Q: The target is RNA-binding protein S4 from Acetobacteraceae.

Target sequence: MTAGDAGARDAGPEVGGAEDRDWQRLDKWLWCARVAKTRALCARLVEQGSVRINRQPTDKPHARLRPGDVLTFAVGTRAPVRVWRVRALAGRRGPASEARALYEDLSDPSPPGPFPGATGA

Starting minibinder sequence: QSREEYFNELGRIALNIAIRVARRARGTPDEKDAKYYVESVKDAIKDRDLNDLEDLVPLIYGLYKKYLAQ

The two are predicted to dock like this:
Amino acid sequence: MTAGDAGARDAGPEVGGAEDRDWQRLDKWLWCARVAKTRALCARLVEQGSVRINRQPTDKPHARLRPGDVLTFAVGTRAPVRVWRVRALAGRRGPASEARALYEDLSDPSPPGPFPGATGA
Amino acid sequence: QSREEYFNELGRIALNIAIRVARRARGTPDEKDAKYYVESVKDAIKDRDLNDLEDLVPLIYGLYKKYLAQ
Repeated sequence: MTAGDAGARDAGPEVGGAEDRDWQRLDKWLWCARVAKTRALCARLVEQGSVRINRQPTDKPHARLRPGDVLTFAVGTRAPVRVWRVRALAGRRGPASEARALYEDLSDPSPPGPFPGATGA
Repeated sequence: QSREEYFNELGRIALNIAIRVARRARGTPDEKDAKYYVESVKDAIKDRDLNDLEDLVPLIYGLYKKYLAQ
């Protein structure tokens, strides 16, 4: 624990949000990161048990997500597994460029040459 | 109006609307989403999360408009 982070949160449980805390609901963060089109679909993804936070499975849409956490998930049974590091909590669901800034994609090692994206990646 | 008073009032209103939407959506394809919004508002109230409560209102209102035209 760093002294700077501990000192930044003096107040007890007051009315606030992600800007006042170091955590955010998993389903809301996924929705802001544009993992699915609606907030409810993001919650269903979590409830299916297909999401892990720091390698631990969760089925709770309200699970607390923090900057630095690593998410492992797939959107659908045939989709590739994604591994993302959380860069920031979301202030809002903004455009796609803002959503991409919320995470670092750790799961994209360049595939061997047969994939068309090899020259454009 | 203080932040706490605003939060309490918004929470009460949002929960009332979410419950009315869920009642109207019973037996429709929207039933599961409406129930999810009721639980999400309850969670926001419990966690005292004003940001999330405010984000939920337009989502709930979208479903409410659909069932008000009845």

A: All structures and binding changes described here come from computational prediction, not laboratory measurement.

Q: What does Glu4Asp/Phe7Tyr do in the binder's first helix?

A: It is predicted to impair binding, so the starting sequence remains the working design. Originally, binder Phe7 rests against target Val15, which Glu4 only grazes. The edited binder cannot be placed reliably on the target, and neither edit can be blamed alone.

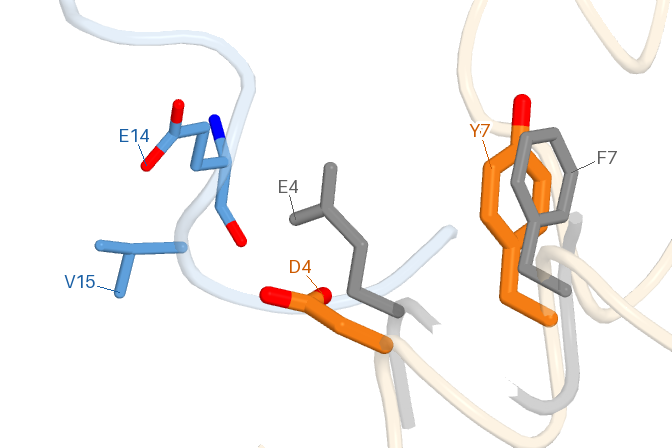
Glu4Asp/Phe7Tyr near target Glu14 and Val15, with old side chains in gray, new ones in orange and target residues in blue. Only one of the repeated predictions is pictured each time, with dashes for its possible hydrogen bonds; the text follows the consensus of the predictions, so the two can differ.

Q: What about Lys65Ile, in the third helix?

A: The calculation favors it, and it becomes the working design. Neither lysine nor isoleucine here makes a lasting contact with the target, so the contacts do not explain the gain.

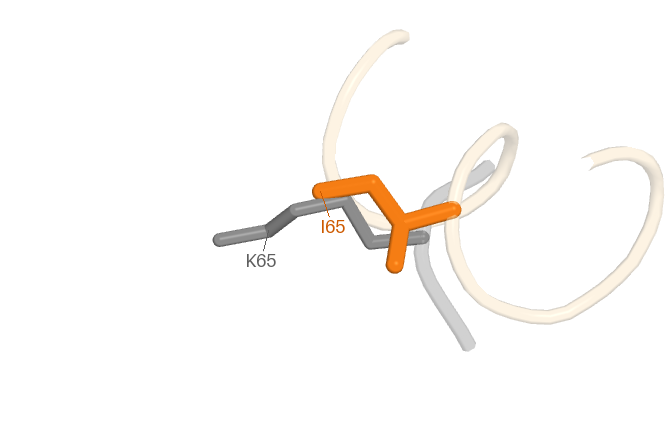
Lys65Ile, with no target residue near enough to draw.

Q: How does Tyr37Phe/Asn51Lys fare, in the second and third helices?

A: It is predicted to bind more tightly, and both edits are kept. Binder Asn51 hydrogen-bonds to target Lys28, whereas Lys51 bonds to the backbone of target Gly91, despite lying near Lys28's like charge. Binder position 37 has no stable contact either way, and some packing shifts elsewhere. Lysine's reach may help, but the pair does not isolate it.

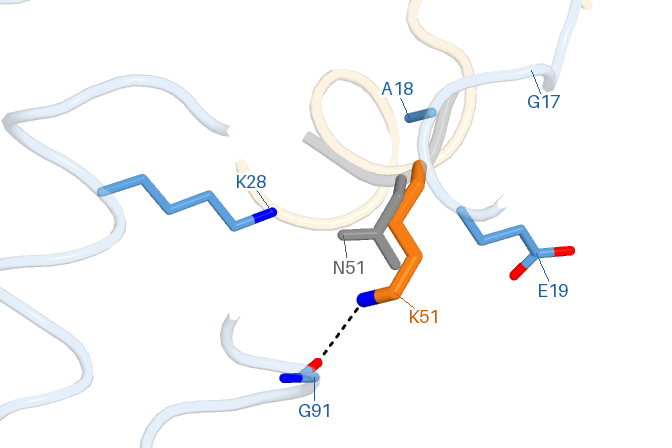
Asn51Lys among target Gly17, Ala18, Glu19, Lys28 and Gly91.

Q: And Ala18Met, in the binder's first helix?

A: It outperforms in silico and joins the working design. Neither side chain engages the target consistently, while binder Asp33 and Leu56 lose packing against target Ala40 and Arg39, respectively. Those changes offer no clear reason for the improvement.

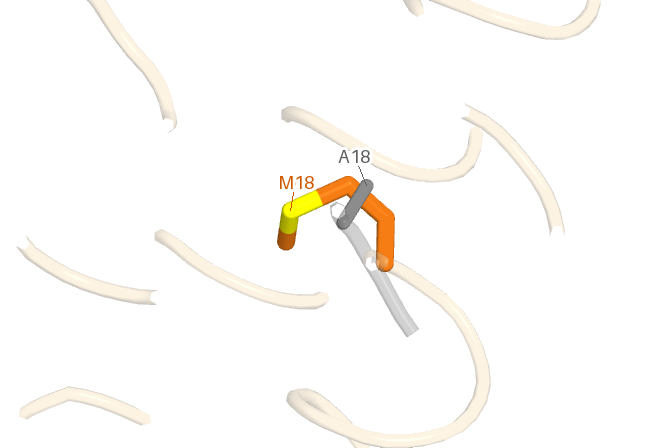
Ala18Met, with no target residue within drawing range.

Q: What happens with Tyr36Asp/Asp52Trp, in the second and third helices?

A: The pair is strongly disfavored by the calculation and is dropped. Binder Tyr36 normally hydrogen-bonds to target Asp27 and Arg39 and packs against them, Ala40 and Ala43. Binder Asp52 forms salt bridges with target Lys28 and Arg39. The variant has no dependable binding geometry, plausibly because it gives up both a well-seated ring and a well-placed charge.

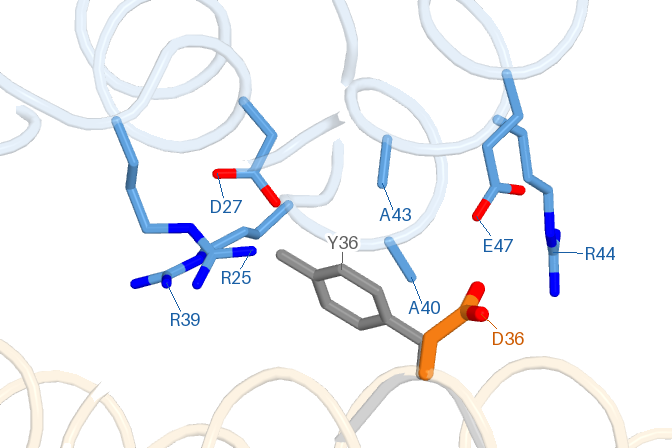
Tyr36Asp laid onto the earlier pose, near target Asp27, Arg39, Ala40 and Ala43.

Q: How does Leu50Met compare, in the third helix?

A: It is predicted to bind more weakly, so leucine stays. Binder Leu50 sits against target Val15 and shares a backbone hydrogen bond with target Gly16; Met50 maintains neither contact. Both residues are hydrophobic, but branched leucine may hold this target loop better than flexible methionine.

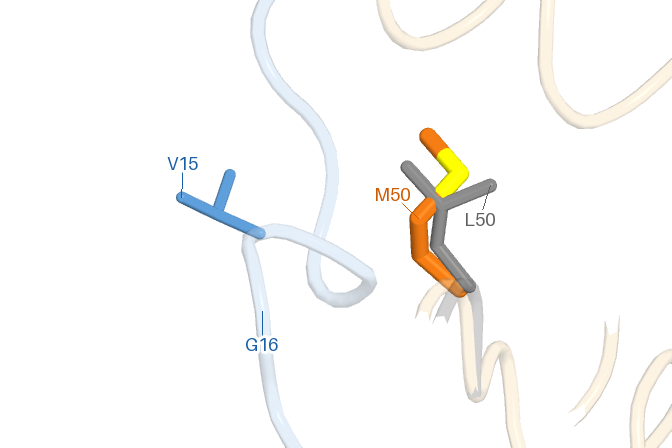
Leu50Met beside target Val15 and Gly16.

Q: What comes of Asp49Leu/Lys51His, where the binder's loop meets its third helix?

A: It is predicted to diminish binding sharply and is set aside. The edits remove binder Asp49, which forms a salt bridge with target Arg21, and the lysine that reaches target Gly91. No trustworthy arrangement emerges for the variant, and either loss could matter.

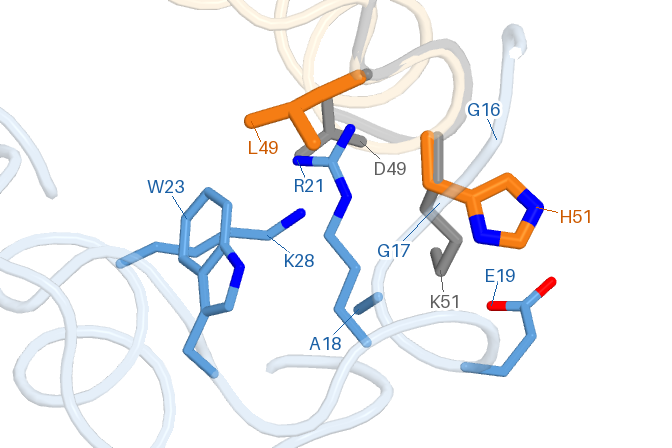
Asp49Leu/Lys51His laid onto the earlier pose, near target Gly16, Arg21, Trp23 and Lys28.

Q: What about Tyr6His/Glu31Tyr, in the first and second helices?

A: This pair is predicted to boost binding, and both edits enter the working design. Neither position holds a persistent target contact before or after, leaving the cause unclear.

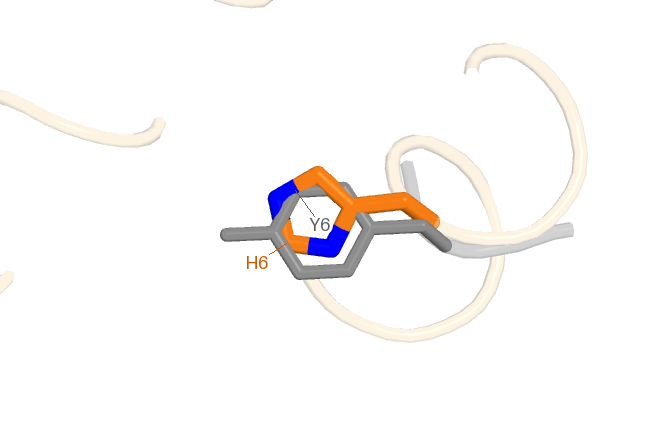
Tyr6His, with no target residue close enough to show.

Q: What does Lys51Asp do?

A: It underperforms badly in silico, and lysine is retained. Binder Asp51 packs against target Gly17 and hydrogen-bonds to the backbone of target Ala18, replacing the bond to Gly91. An acid might seem a better neighbor for target Lys28, but no salt bridge appears. Reaching Gly91 may matter more than avoiding the like charge.

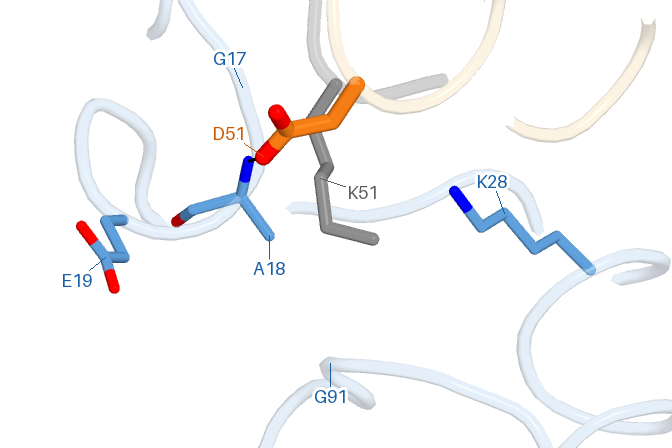
Lys51Asp with target Gly17, Ala18, Lys28 and Gly91.

Q: And Asp49Glu, in the loop?

A: It is predicted to bind much more weakly and is not kept. Binder Glu49 preserves the salt bridge to target Arg21 and adds packing on it and Gly16. However, binder Asp52 trades its bridge with target Arg39 for one with Arg21, and binder Leu50 and Asp43 lose packing on target Val15 and Arg25, respectively. The extra length seems to upset neighboring contacts even though the charge is unchanged.

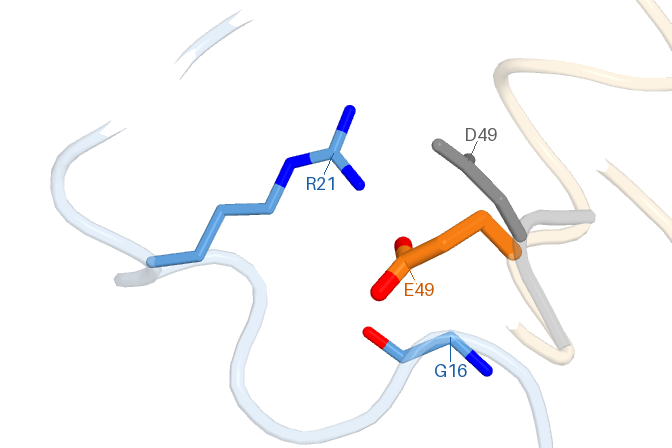
Asp49Glu near target Gly16 and Arg21, with the old binder laid onto the new pose.

Q: How does Arg3Phe/Asp52Gln fare, in the first and third helices?

A: The calculation heavily disfavors it, so the working design stands. Binder Arg3 lies against target Val15 and hydrogen-bonds to its backbone, a bond phenylalanine's side chain cannot make. Neutral glutamine likewise cannot reproduce Asp52's salt bridges to target Lys28 and Arg39. Either loss may contribute, though the variant's placement is too uncertain to tell.

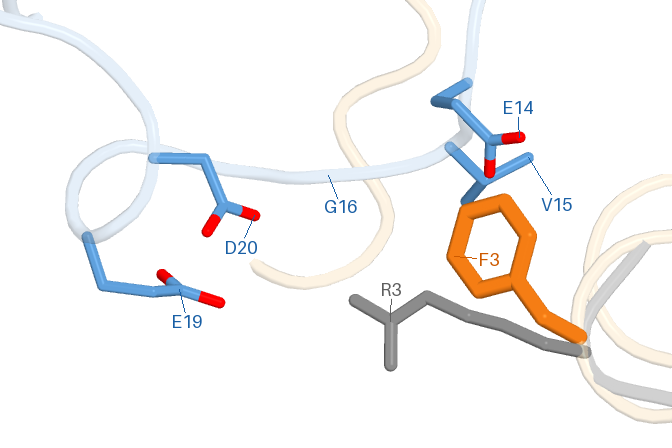
Arg3Phe laid onto the earlier pose, near target Glu14, Val15, Gly16, Glu19 and Asp20.

Q: What about Asp47Asn, in the second helix?

A: It is predicted to impair binding and is discarded. The backbone of binder Asp47 hydrogen-bonds to target Arg21, while Asn47 only brushes target Arg21, Trp23 and Arg64. The negative charge may help position this stretch beside the target's arginines.

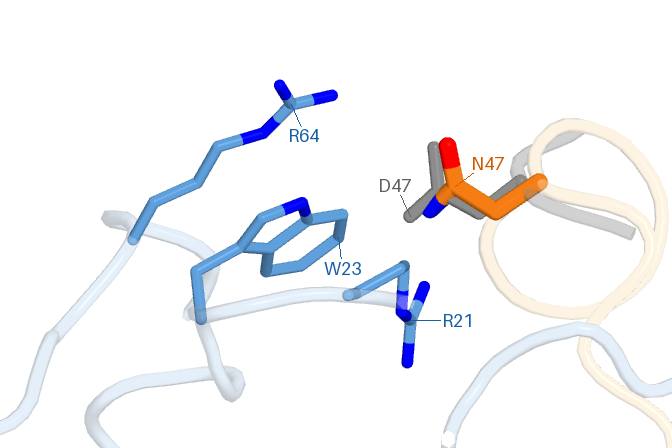
Asp47Asn beside target Arg21, Trp23 and Arg64.

Q: What happens with Tyr36Ala?

A: Predicted binding is far weaker, so tyrosine stays. Alanine has neither the ring that packs across target Asp27, Arg39, Ala40 and Ala43 nor a hydroxyl for hydrogen bonding, and no convincing complex results. As a lone edit, it suggests that binder Tyr36 anchors the interface.

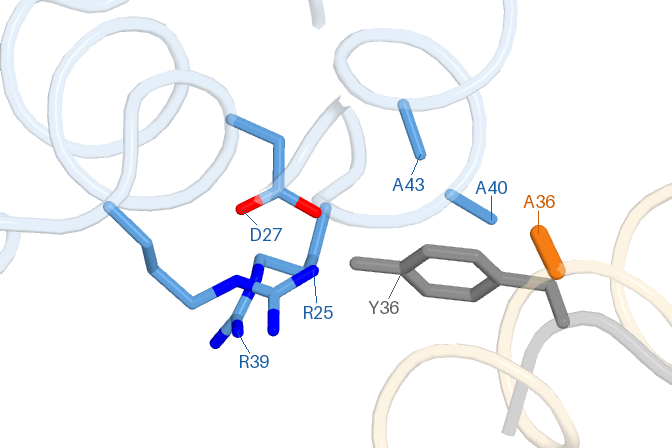
Tyr36Ala facing target Asp27, Arg39, Ala40 and Ala43.

Q: And Asp49Gln/Leu56Tyr, in the loop and third helix?

A: This design underperforms by a wide margin in silico and is dropped. Binder Gln49 hydrogen-bonds and packs with target Arg21 in place of the salt bridge, while Tyr56, like leucine, only skims the target. Binder Asp52 swaps target Lys28 for Arg21, and Lys51 loses its bond to target Gly91. As with Asp49Glu, the charge network rearranges, although Leu56Tyr may share responsibility.

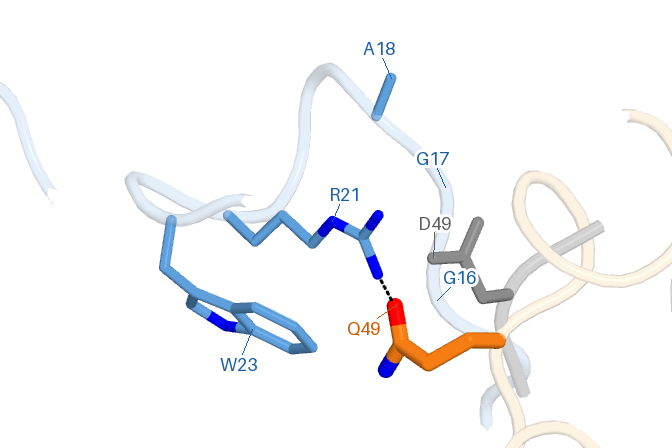
Asp49Gln near target Gly16, Gly17, Ala18, Arg21 and Trp23.

Q: How does Tyr36Lys/Asp55Glu compare, in the second and third helices?

A: It is predicted to impair binding severely, and neither edit is kept. It removes the binder's Tyr36 ring and lengthens the acid that pairs with target Lys28, leaving no reliable fit. Losing the ring could suffice, judging from Tyr36Ala, but the effects are not separated.

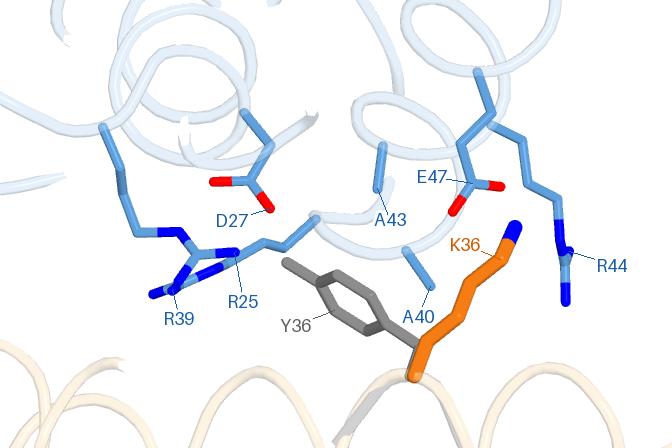
Tyr36Lys laid onto the earlier pose, near target Asp27, Arg39, Ala40 and Ala43.

Q: What comes of Asp43Asn/Asp55Glu, in the same helices?

A: It is strongly disfavored by the calculation, leaving the working design unchanged. Binder Asp43 packs and forms a salt bridge with target Arg25, whereas Asn43 rests against target His62. Binder Glu55 still pairs with target Lys28, but the hydrogen bonds to target Val15 and Gly91 disappear, as does binder Leu59's packing on target Trp31. The lost charge is a plausible cause, though the longer acid could also contribute.

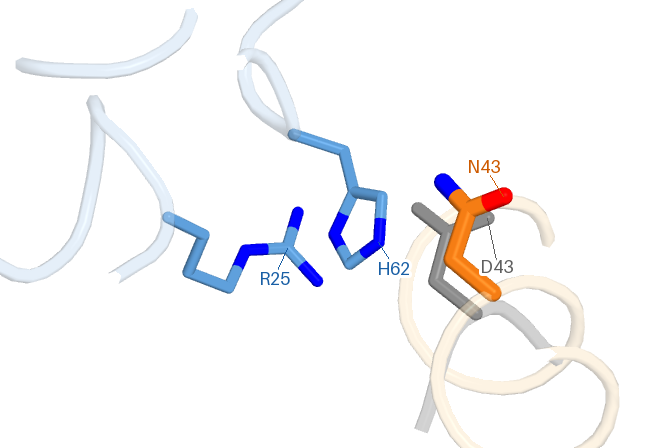
Asp43Asn with target Arg25 and His62.

Q: What about Ser40Tyr/Asp47Asn, both in the second helix?

A: The pair is predicted to diminish binding greatly and is set aside. Binder Tyr40 packs against target Arg25 and Arg39, which serine hardly reaches, and Asn47 contacts target Trp23 instead of bonding to Arg21. Meanwhile, binder Tyr36 loses its packing on target Asp27 and its hydrogen bond to Arg39. The new ring may crowd that anchor, but Asp47Asn is already disfavored alone.

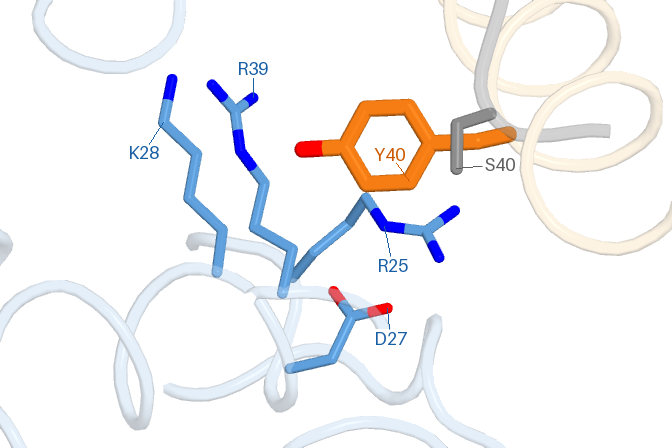
Ser40Tyr among target Arg25, Asp27, Lys28 and Arg39.

Q: What does Ser40Glu do?

A: It is predicted to bind far more weakly, so serine remains. Target Arg25 and Arg39 might seem to invite an acid, yet the variant finds no well-defined position. Added bulk or repulsion from nearby target Asp27 could be responsible; bulk would also fit the tyrosine result.

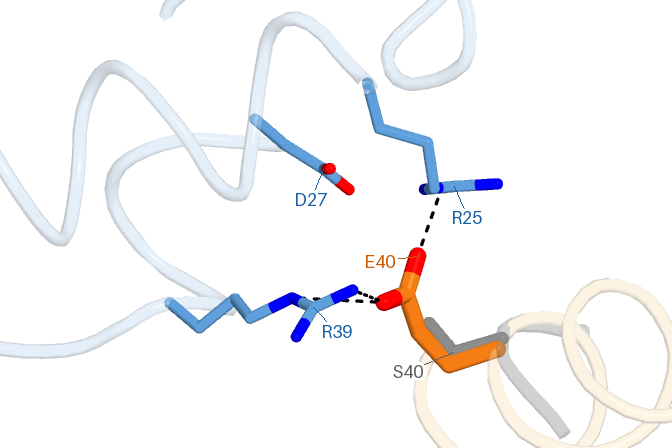
Ser40Glu beside target Arg25, Asp27 and Arg39.

Q: How does Arg3Met/Phe7Tyr fare, in the first helix?

A: It underperforms in silico and is not adopted. Binder Tyr7 packs against target Val15 as phenylalanine does, but Met3 scarcely meets Val15 and lacks arginine's hydrogen bond. Binder Arg48 also loses its backbone bond to target Gly16. This suggests a looser hold on the target loop, without singling out either edit.

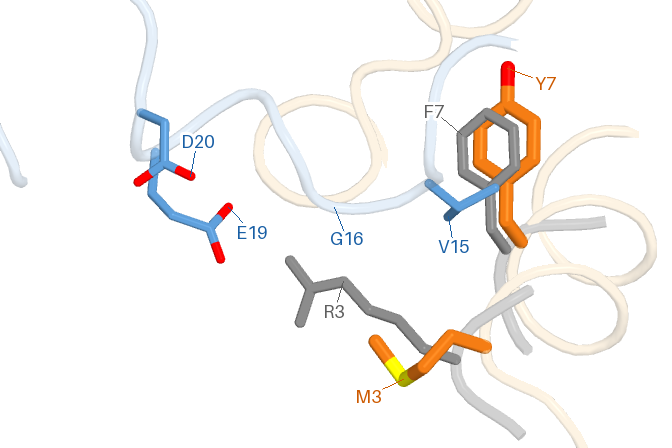
Arg3Met/Phe7Tyr near target Val15, Gly16, Glu19 and Asp20.

Q: Which design comes out best overall?

A: The working design carrying Tyr6His/Ala18Met/Glu31Tyr/Tyr37Phe/Asn51Lys/Lys65Ile is predicted to bind much more tightly than the start, with a confidently modelled interface. Of its edited residues, only Lys51 consistently touches the target.

Final sequence: QSREEHFNELGRIALNIMIRVARRARGTPDYKDAKYFVESVKDAIKDRDLKDLEDLVPLIYGLYIKYLAQ

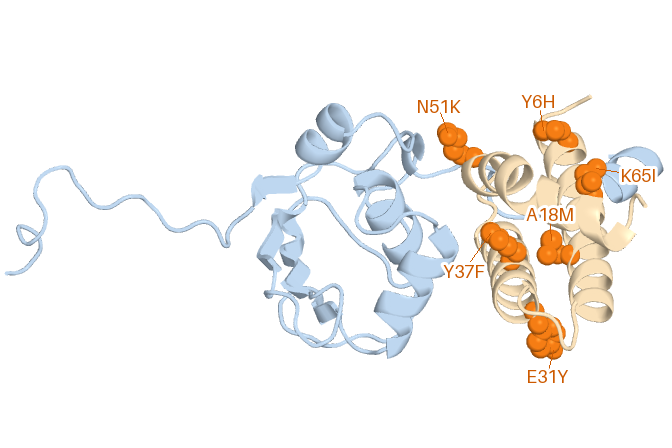
The whole final complex, with the target in pale blue, the binder in pale orange and side chains that differ from the start as orange spheres.

Q: What does this target want from a binder?

A: The predictions favor a tyrosine at binder position 36, packing against target Ala40 and Ala43 and hydrogen-bonding to Asp27 and Arg39. Around it, they favor short acids facing the target's basic residues: binder Asp43 with Arg25, Asp49 with Arg21, Asp52 with Lys28 and Arg39, and Asp55 with Lys28, plus Asp47 near Arg21. Among these acids, only positions 47 and 49 are tested by lone edits.

The target's Val15 and Gly16 loop is held by binder Arg3, Phe7, Arg48 and Leu50 through packing and hydrogen bonds to its backbone, while a long lysine at binder position 51 reaches target Gly91. Binder Lys32 and Asp33 meet target Arg44, and binder Leu59 covers target Trp31 and Arg39, though no edit probes these contacts.

The predictions argue against removing the binder's Tyr36 ring, neutralizing its interface acids, enlarging Ser40 or making position 51 acidic. Even the conservative Asp49Glu and Leu50Met are disfavored, so side-chain length and shape appear to matter alongside charge and hydrophobicity.